# Fitting a helical minibinder to a Eubacteriales transcriptional regulator

The binder covers a long, mostly helical surface on its target, a helix-turn-helix transcriptional regulator from Eubacteriales. Aliphatic and aromatic side chains line this surface, interspersed with charged ones, and the 87-residue minibinder lays two helices along it.

Target sequence: MKVNEFRRMLMKARKEKGLSQEDVALILNTAQSCVSDWENGKVEPSFSTVIQLTRIYEEPMVYSLFVSDEHGADDLVPVIVKDIHQTTDLRITALDIQNEYNDVTEQIPKIMRILRDGVISAHEKGDYEKFIKESKEFVSILIPLILKEEIQKKKALQDCRLERAYV

Starting binder: SISEEERKKLEKEEKELYKKMEKTAIKMFNLANEMEELFEKLDDSDDDDEKDKIKKKLMKLVEEYKKLLQKVMKILQKIIKIEDKMN

Folding the sequences together gives this model.
């Protein structure tokens, strides 16, 4: 149940921080019912809100699970592992971003030709769906850099808990 | 080889660049969603006049998305230069 994973993570991450729905609503300058609606799945939060919640809760899985719903569920667990490596090697991350930039940029002339001259058939639908998917993927690869501090903090807390478990 | 004052100045500049990248990324994600909605409307439309309006708007949004892609790459290059100076 992919849809329930994001909603459950929102509630879990909020409770782990010791925050009520009203506390979160005050921080975000919104109504408590908005926070409840996000957690119940009545309303999907905006991308800007997801980034804010990830920071408030200090839980990278909030962003990761949100992006997974937009791009498919199965590939985002390795993203968290890659984020750990990205925080130690900006150059490798920059190469990945350059490759995603090239992938999206190569699609643009084809999309513009379709919009200018073409009819949207089954083939052209596949072309614009690919363009949209890659456009969102480009944004998704940027977010680990943007949330670098939250990712590093979460890893440090996990390492600390593992140390205590072995004592 | 850089002073503590120079390092703090560069760290502040880098932090501002990451903030700018975040604002740009949010714009890009919202724009990608808007383009997706318009492509779906275009696919569903049977009215040639409506199709032409949607196509013209999509062309503008694709051009804006291209500009934001380039802006992100410029910001990334600046971040890399700052990291090179601090190392």
């Amino acid at each position: 149940m992919k849809v329930n994973e994001f909603r459950r993570m929102l509630m879990k991450a909020r409770k782990e921080k010791g925050l009520s729905q009203e506390d979160v609503a005050l921080i975000l300058n919104t109504a408590q019912s908005c926070v409840s609606d996000w957690e119940n799945g009545k309303v999907e939060p905006s991308f800007s809100t997801v980034i804010q919640l990830t920071r408030i809760y200090e839980e990278p899985m909030v962003y990761s699970l949100f992006v997974s719903d937009e791009h498919g569920a199965d590939d985002l667990v390795p993203v968290i592992v890659k984020d750990i490596h990205q925080t130690t090697d900006l150059r490798i991350t920059a190469l990945d971003i350059q490759n995603e930039y090239n992938d999206v940029t190569e699609q643009i002339p084809k999309i513009m030709r379709i919009l200018r001259d073409g009819v949207i058939s089954a083939h052209e639908k596949g072309d614009y769906e690919k363009f949209i998917k890659e456009s969102k993927e480009f944004v998704s690869i940027l977010i680990p850099l943007i949330l670098k501090e939250e990712i590093q903090k979460k890893k440090a807390l996990q390492d600390c808990r593992l140390e205590r478990a072995y004592v | 080889s850089i002073s503590e004052e120079e390092r703090k100045k560069l760290e502040k500049e880098e932090k501002e660049l990451y903030k700018k990248m975040e604002k740009t990324a949010i714009k890009m994600f919202n724009l990608a969603n808007e383009m997706e909605e318009l492509f779906e409307k275009l696919d569903d439309s049977d009215d040639d006049d409506e199709k032409d309006k949607i196509k013209k708007k999509l062309m503008k949004l694709v051009e804006e998305y291209k500009k934001l892609l380039q802006k992100v790459m410029k910001i990334l290059q600046k971040i890399i230069k700052i990291e090179d100076k601090m190392n």

All structures and binding outcomes here are computed predictions, not measurements. Each step makes one or more swaps in the baseline, the best binder so far.

## 1. E36I, F39I, V72M

Engineered into the starting binder, E36I, F39I and V72M preserve predicted binding. Ile36 still touches target Ile132 but cannot form glutamate's salt bridge to Lys136. The smaller Ile39 keeps target Tyr128 while losing Leu115 and Ile132, and Met72 inherits valine's partners. The lost contacts seem dispensable in this combination, and the baseline stays.

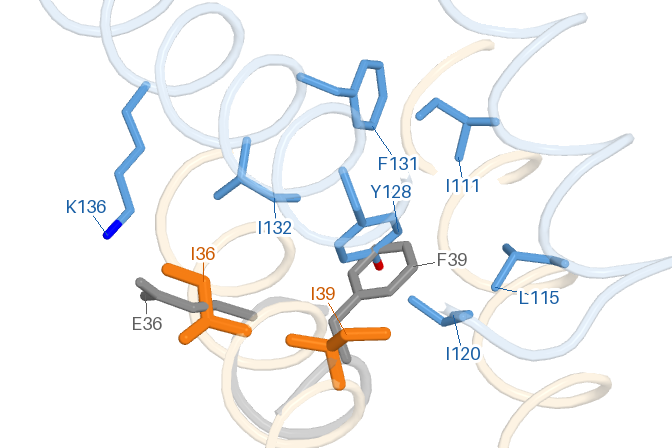
F39I and E36I near target Tyr128, Ile132 and Lys136, with old side chains gray, new ones orange and target residues blue. Here and below, any dashes link polar atoms that lie close in one sampled model; the text follows the consensus of the predictions, so the two can differ.

## 2. E22I

In the model, E22I appears to be neutral. Binder Glu22 pairs with target Arg55 and touches Ile146. Isoleucine gives up the charge pairing but rests against both residues and adds target Ile51, so new nonpolar contact may offset the lost salt bridge. The swap is not kept.

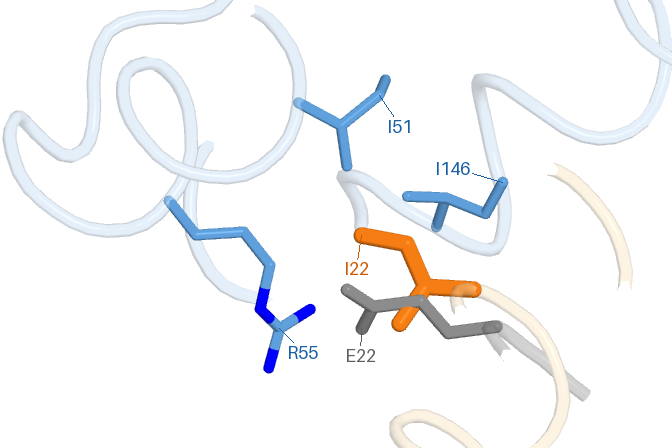
E22I beside target Ile51, Arg55 and Ile146.

## 3. F39M, M59V, M73F

In the F39M, M59V, M73F variant, the binder's predicted hold is about the same. Met39 retains only target Tyr128, Val59 keeps methionine's partners, and Phe73 loses target Ile97 and Phe138. These hydrophobic replacements seem tolerated together despite their reduced reach, and the baseline stands.

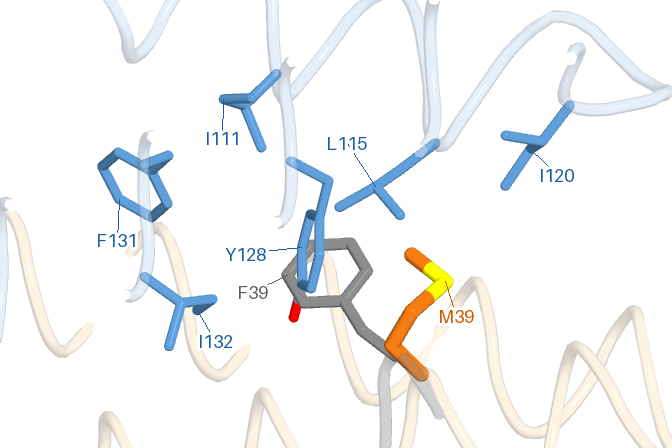
F39M near target Leu115, Tyr128 and Ile132.

## 4. M28W

With M28W, computed binding deteriorates versus the baseline. Binder Met28 lies against target Phe138, and tryptophan adds Val139. On the other helix, however, binder Val62 loses target Ile108 and Phe131. The bulky indole may disturb the surrounding fit, so touching more residues need not help.

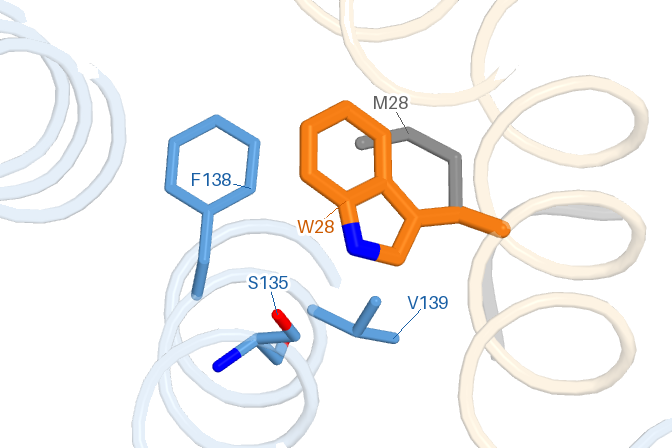
M28W beside target Ser135, Phe138 and Val139.

## 5. Y65F

The predicted effect of Y65F on binding is favorable. Removing the hydroxyl ends a hydrogen bond to the backbone of target Ser135, while the ring stays against that residue. A hydroxyl must shed water to enter an interface, and here its bond may not repay that cost. Phe65 joins the baseline.

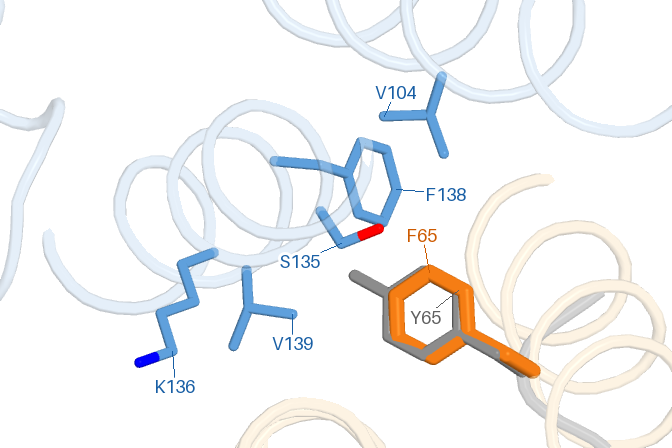
Y65F among target Val104, Ser135, Phe138 and Val139.

## 6. A25L, F65N, M73Q

Built into the new baseline, A25L, F65N and M73Q leave predicted binding about level. Binder Ala25 touches only target Leu142, whereas leucine also reaches Val139 and Ile143. Asn65 hydrogen-bonds to target Ser135, and Gln73 keeps only target Tyr101. Leucine's extra packing may balance the loss of two hydrophobic side chains, but no swap is isolated, and none is kept.

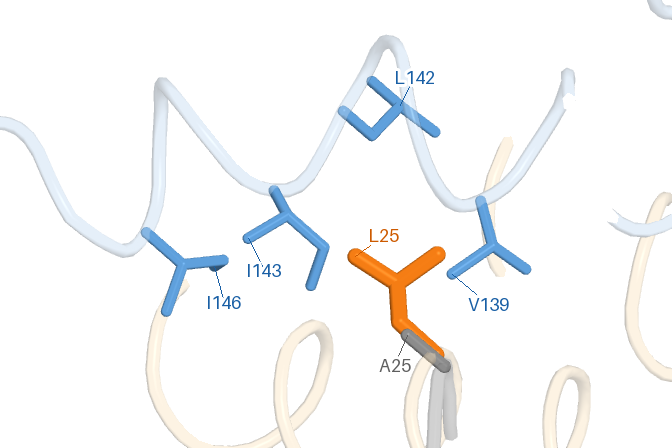
A25L near target Val139, Leu142 and Ile143.

## 7. E36D, F65M, I79T

As modelled, E36D, F65M and I79T appear to compromise binding. The shorter Asp36 loses the salt bridge to target Lys136, Met65 stays on target Ser135 without a ring, and Thr79 settles against target Leu90, which isoleucine only grazes. Step 1 loses the same bridge without a net penalty, so that loss is an incomplete explanation.

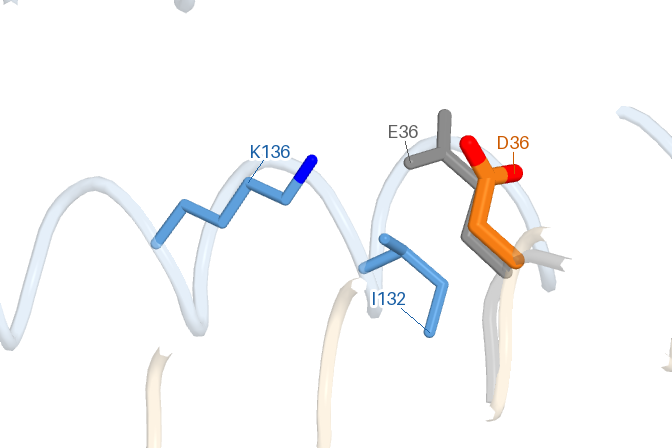
E36D beside target Ile132 and Lys136.

## 8. Y18F, F65Y, L69K

In the Y18F, F65Y, L69K variant, the computed hold is essentially unchanged. Phe18 keeps tyrosine's partners, Tyr65 regains its bond to the target Ser135 backbone, and Lys69 preserves leucine's packing while hydrogen-bonding to target Thr105. Since step 5 favors Phe65, the other swaps may compensate for its reversal. The baseline keeps Phe65.

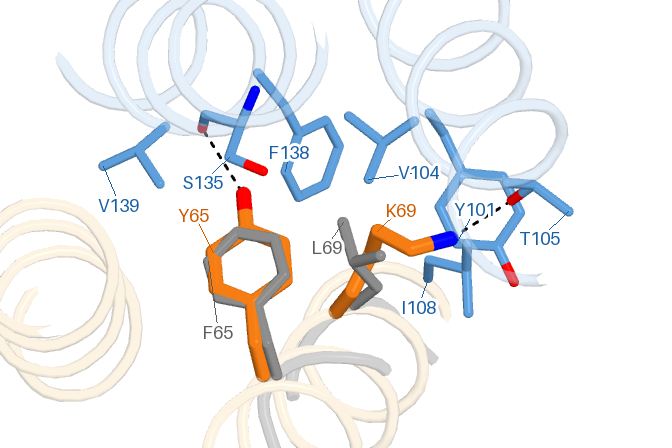
L69K and F65Y near target Tyr101, Thr105, Ser135 and Phe138.

## 9. A32V

The expected effect of A32V on binding is unfavorable. Binder Ala32 sits against target Lys136, and valine also meets Ile132 and Ser135. Its branched side chain may crowd this close approach, and valine generally suits helices less well than alanine. Ala32 stays.

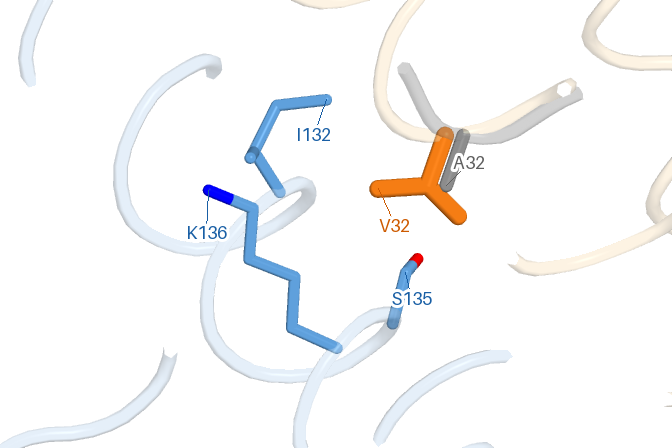
A32V beside target Ile132, Ser135 and Lys136.

## 10. K51Q

Introduced into the baseline, K51Q preserves predicted binding. Neither lysine nor glutamine at this site on the binder's second helix makes lasting contact with the target, which probably explains the indifference. The swap is not carried forward.

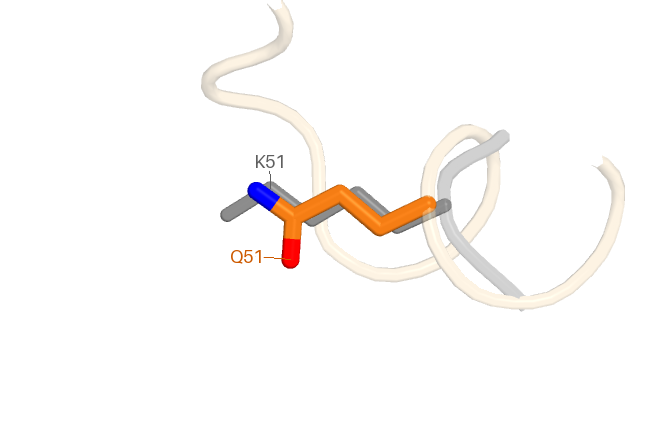
K51Q, with no target residue near enough to draw.

## 11. M28V

By prediction, M28V appears to weaken binding. In this baseline, Met28 touches target Phe138 and Val139, while the shorter valine reaches only Val139. Read alongside step 4, this suggests that the site needs length and flexibility without much bulk. Met28 stays.

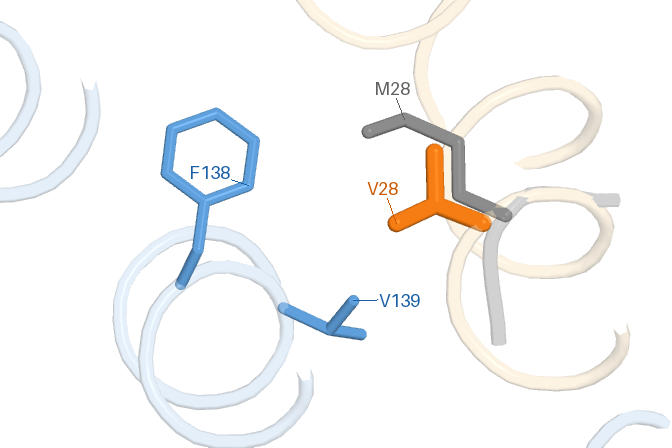
M28V beside target Phe138 and Val139.

## 12. F29N, V62I, D84E

In the F29N, V62I, D84E variant, the predicted hold is weaker. Binder Phe29 spans target Phe47, Phe66, Glu70, Lys136 and Val139, but the small, polar asparagine keeps only Phe47. Ile62 retains valine's partners, and Glu84 loses the salt bridge to target Arg91. Either the missing ring or the missing bridge could account for the decline.

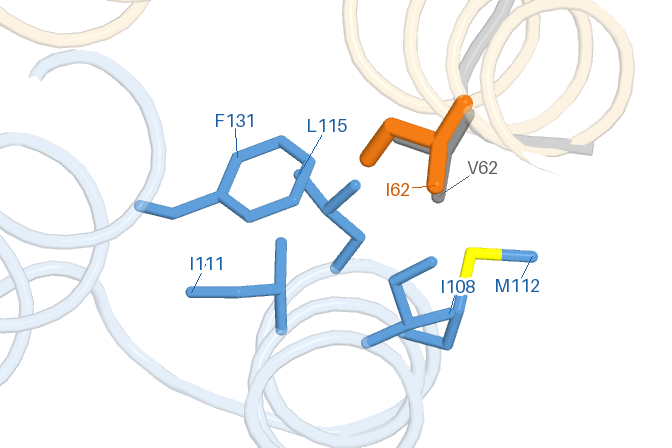
V62I among target Ile108, Met112 and Phe131.

## 13. F29W, L69M, I80V

With F29W, L69M and I80V, computed binding improves over the baseline. Each keeps its predecessor's target partners: Trp29 the patch around Phe47 and Phe66, Met69 the group of Tyr101, Val104 and Phe138, and Val80 Leu90. Binder Phe65 also gains target Val139, and binder Gln70 gains target Tyr101. The same surfaces may be filled more snugly, though no single swap can take the credit. All three enter the baseline.

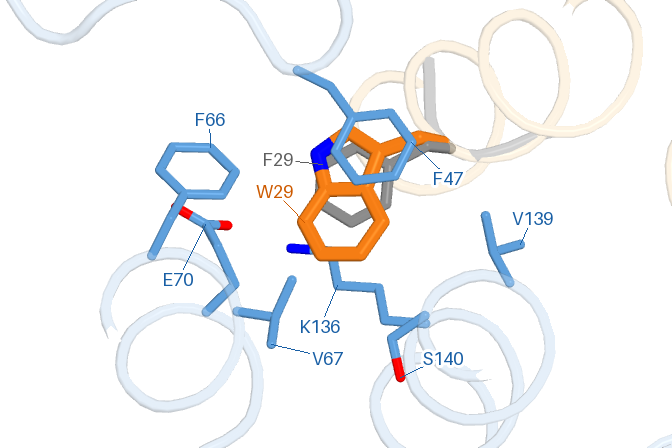
F29W among target Phe47, Phe66, Glu70, Lys136 and Val139.

## 14. M21L

The predicted effect of M21L on binding is negligible. Methionine and leucine both rest against target Ile146, so either medium-sized hydrophobic side chain seems adequate. The baseline retains Met21.

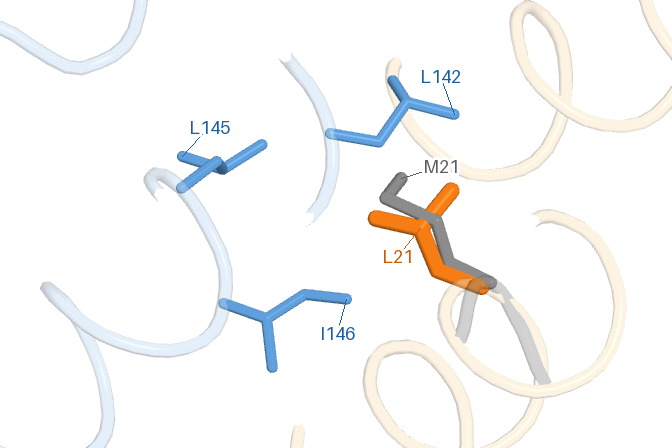
M21L near target Leu142, Leu145 and Ile146.

## 15. V62L

Placed in the baseline, V62L maintains modelled binding. Leucine adds target Ile111 to valine's contacts with Ile108, Met112 and Phe131. Meanwhile, binder Met59 loses target Arg116 and binder Gln70 loses target Tyr101, so gains and losses may cancel. Val62 stays.

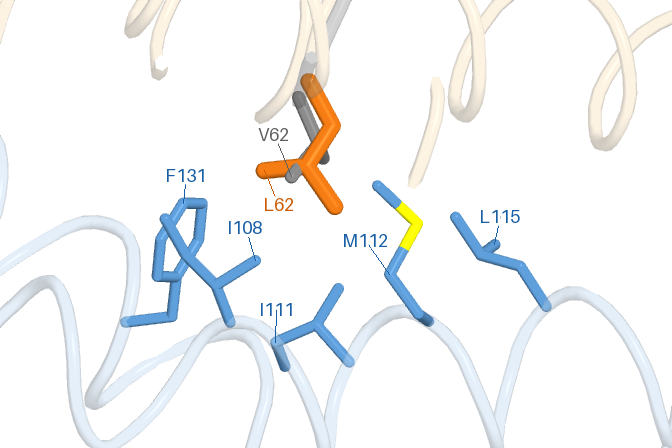
V62L among target Ile108, Ile111, Met112 and Phe131.

## 16. A32V, E83N, M86L

In the model, A32V, E83N and M86L together appear to be neutral. Val32 makes the same contacts as in step 9. Asn83 stays on target Leu90 while removing a negative charge near target Glu149, and binder position 86 has no persistent contact either way. Reduced repulsion may offset valine's cost, although the baseline also differs from that of step 9. None of the swaps is kept.

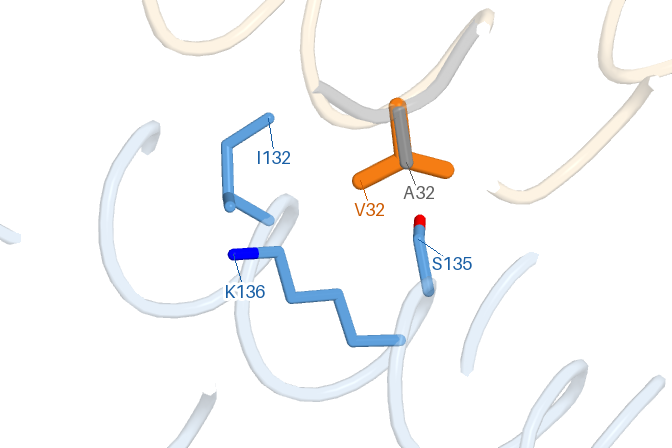
A32V near target Ile132, Ser135 and Lys136.

## The resulting design and what the target wants

The best design comes from step 13. It carries F29W, Y65F, L69M and I80V, and is predicted to bind better than the starting binder.

Final binder: SISEEERKKLEKEEKELYKKMEKTAIKMWNLANEMEELFEKLDDSDDDDEKDKIKKKLMKLVEEFKKLMQKVMKILQKIVKIEDKMN

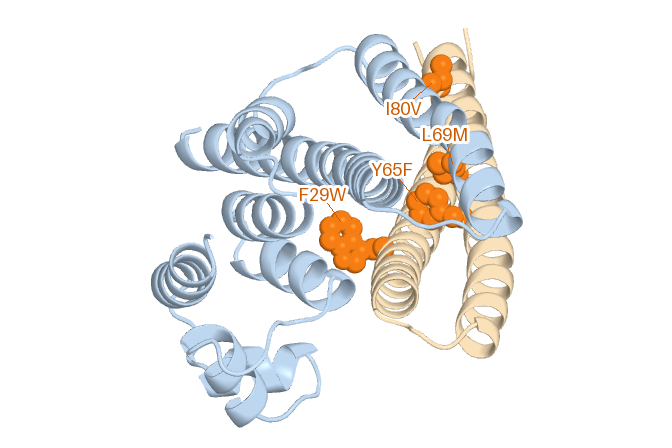
The final complex, with the target pale blue, the binder pale orange and side chains that differ from the start as orange spheres.

The predictions favor a well-fitted hydrophobic center on the binder. That means a large aromatic at position 29 facing target Phe47 and Phe66, flexible methionine at 28 against target Phe138 and Val139, and small alanine at 32. At binder position 65, phenylalanine is preferred to tyrosine when compared directly. Trp29, Met69 and Val80 are supported only as a set.

Binder positions 21, 22 and 62 each accept an aliphatic replacement, and 39 tolerates smaller hydrophobic residues in combined swaps. The salt bridges from binder Glu22 and Glu36 appear negotiable, while the one from Asp84 is safer kept, since its loss accompanies a predicted decline.

The predictions argue against tryptophan or valine at binder position 28 and against valine alone at 32. Less certainly, they disfavor a small polar residue at 29 and the individual members of the E36D, F65M, I79T combination. Across this surface, a side chain's shape seems to matter more than how many neighbors it touches.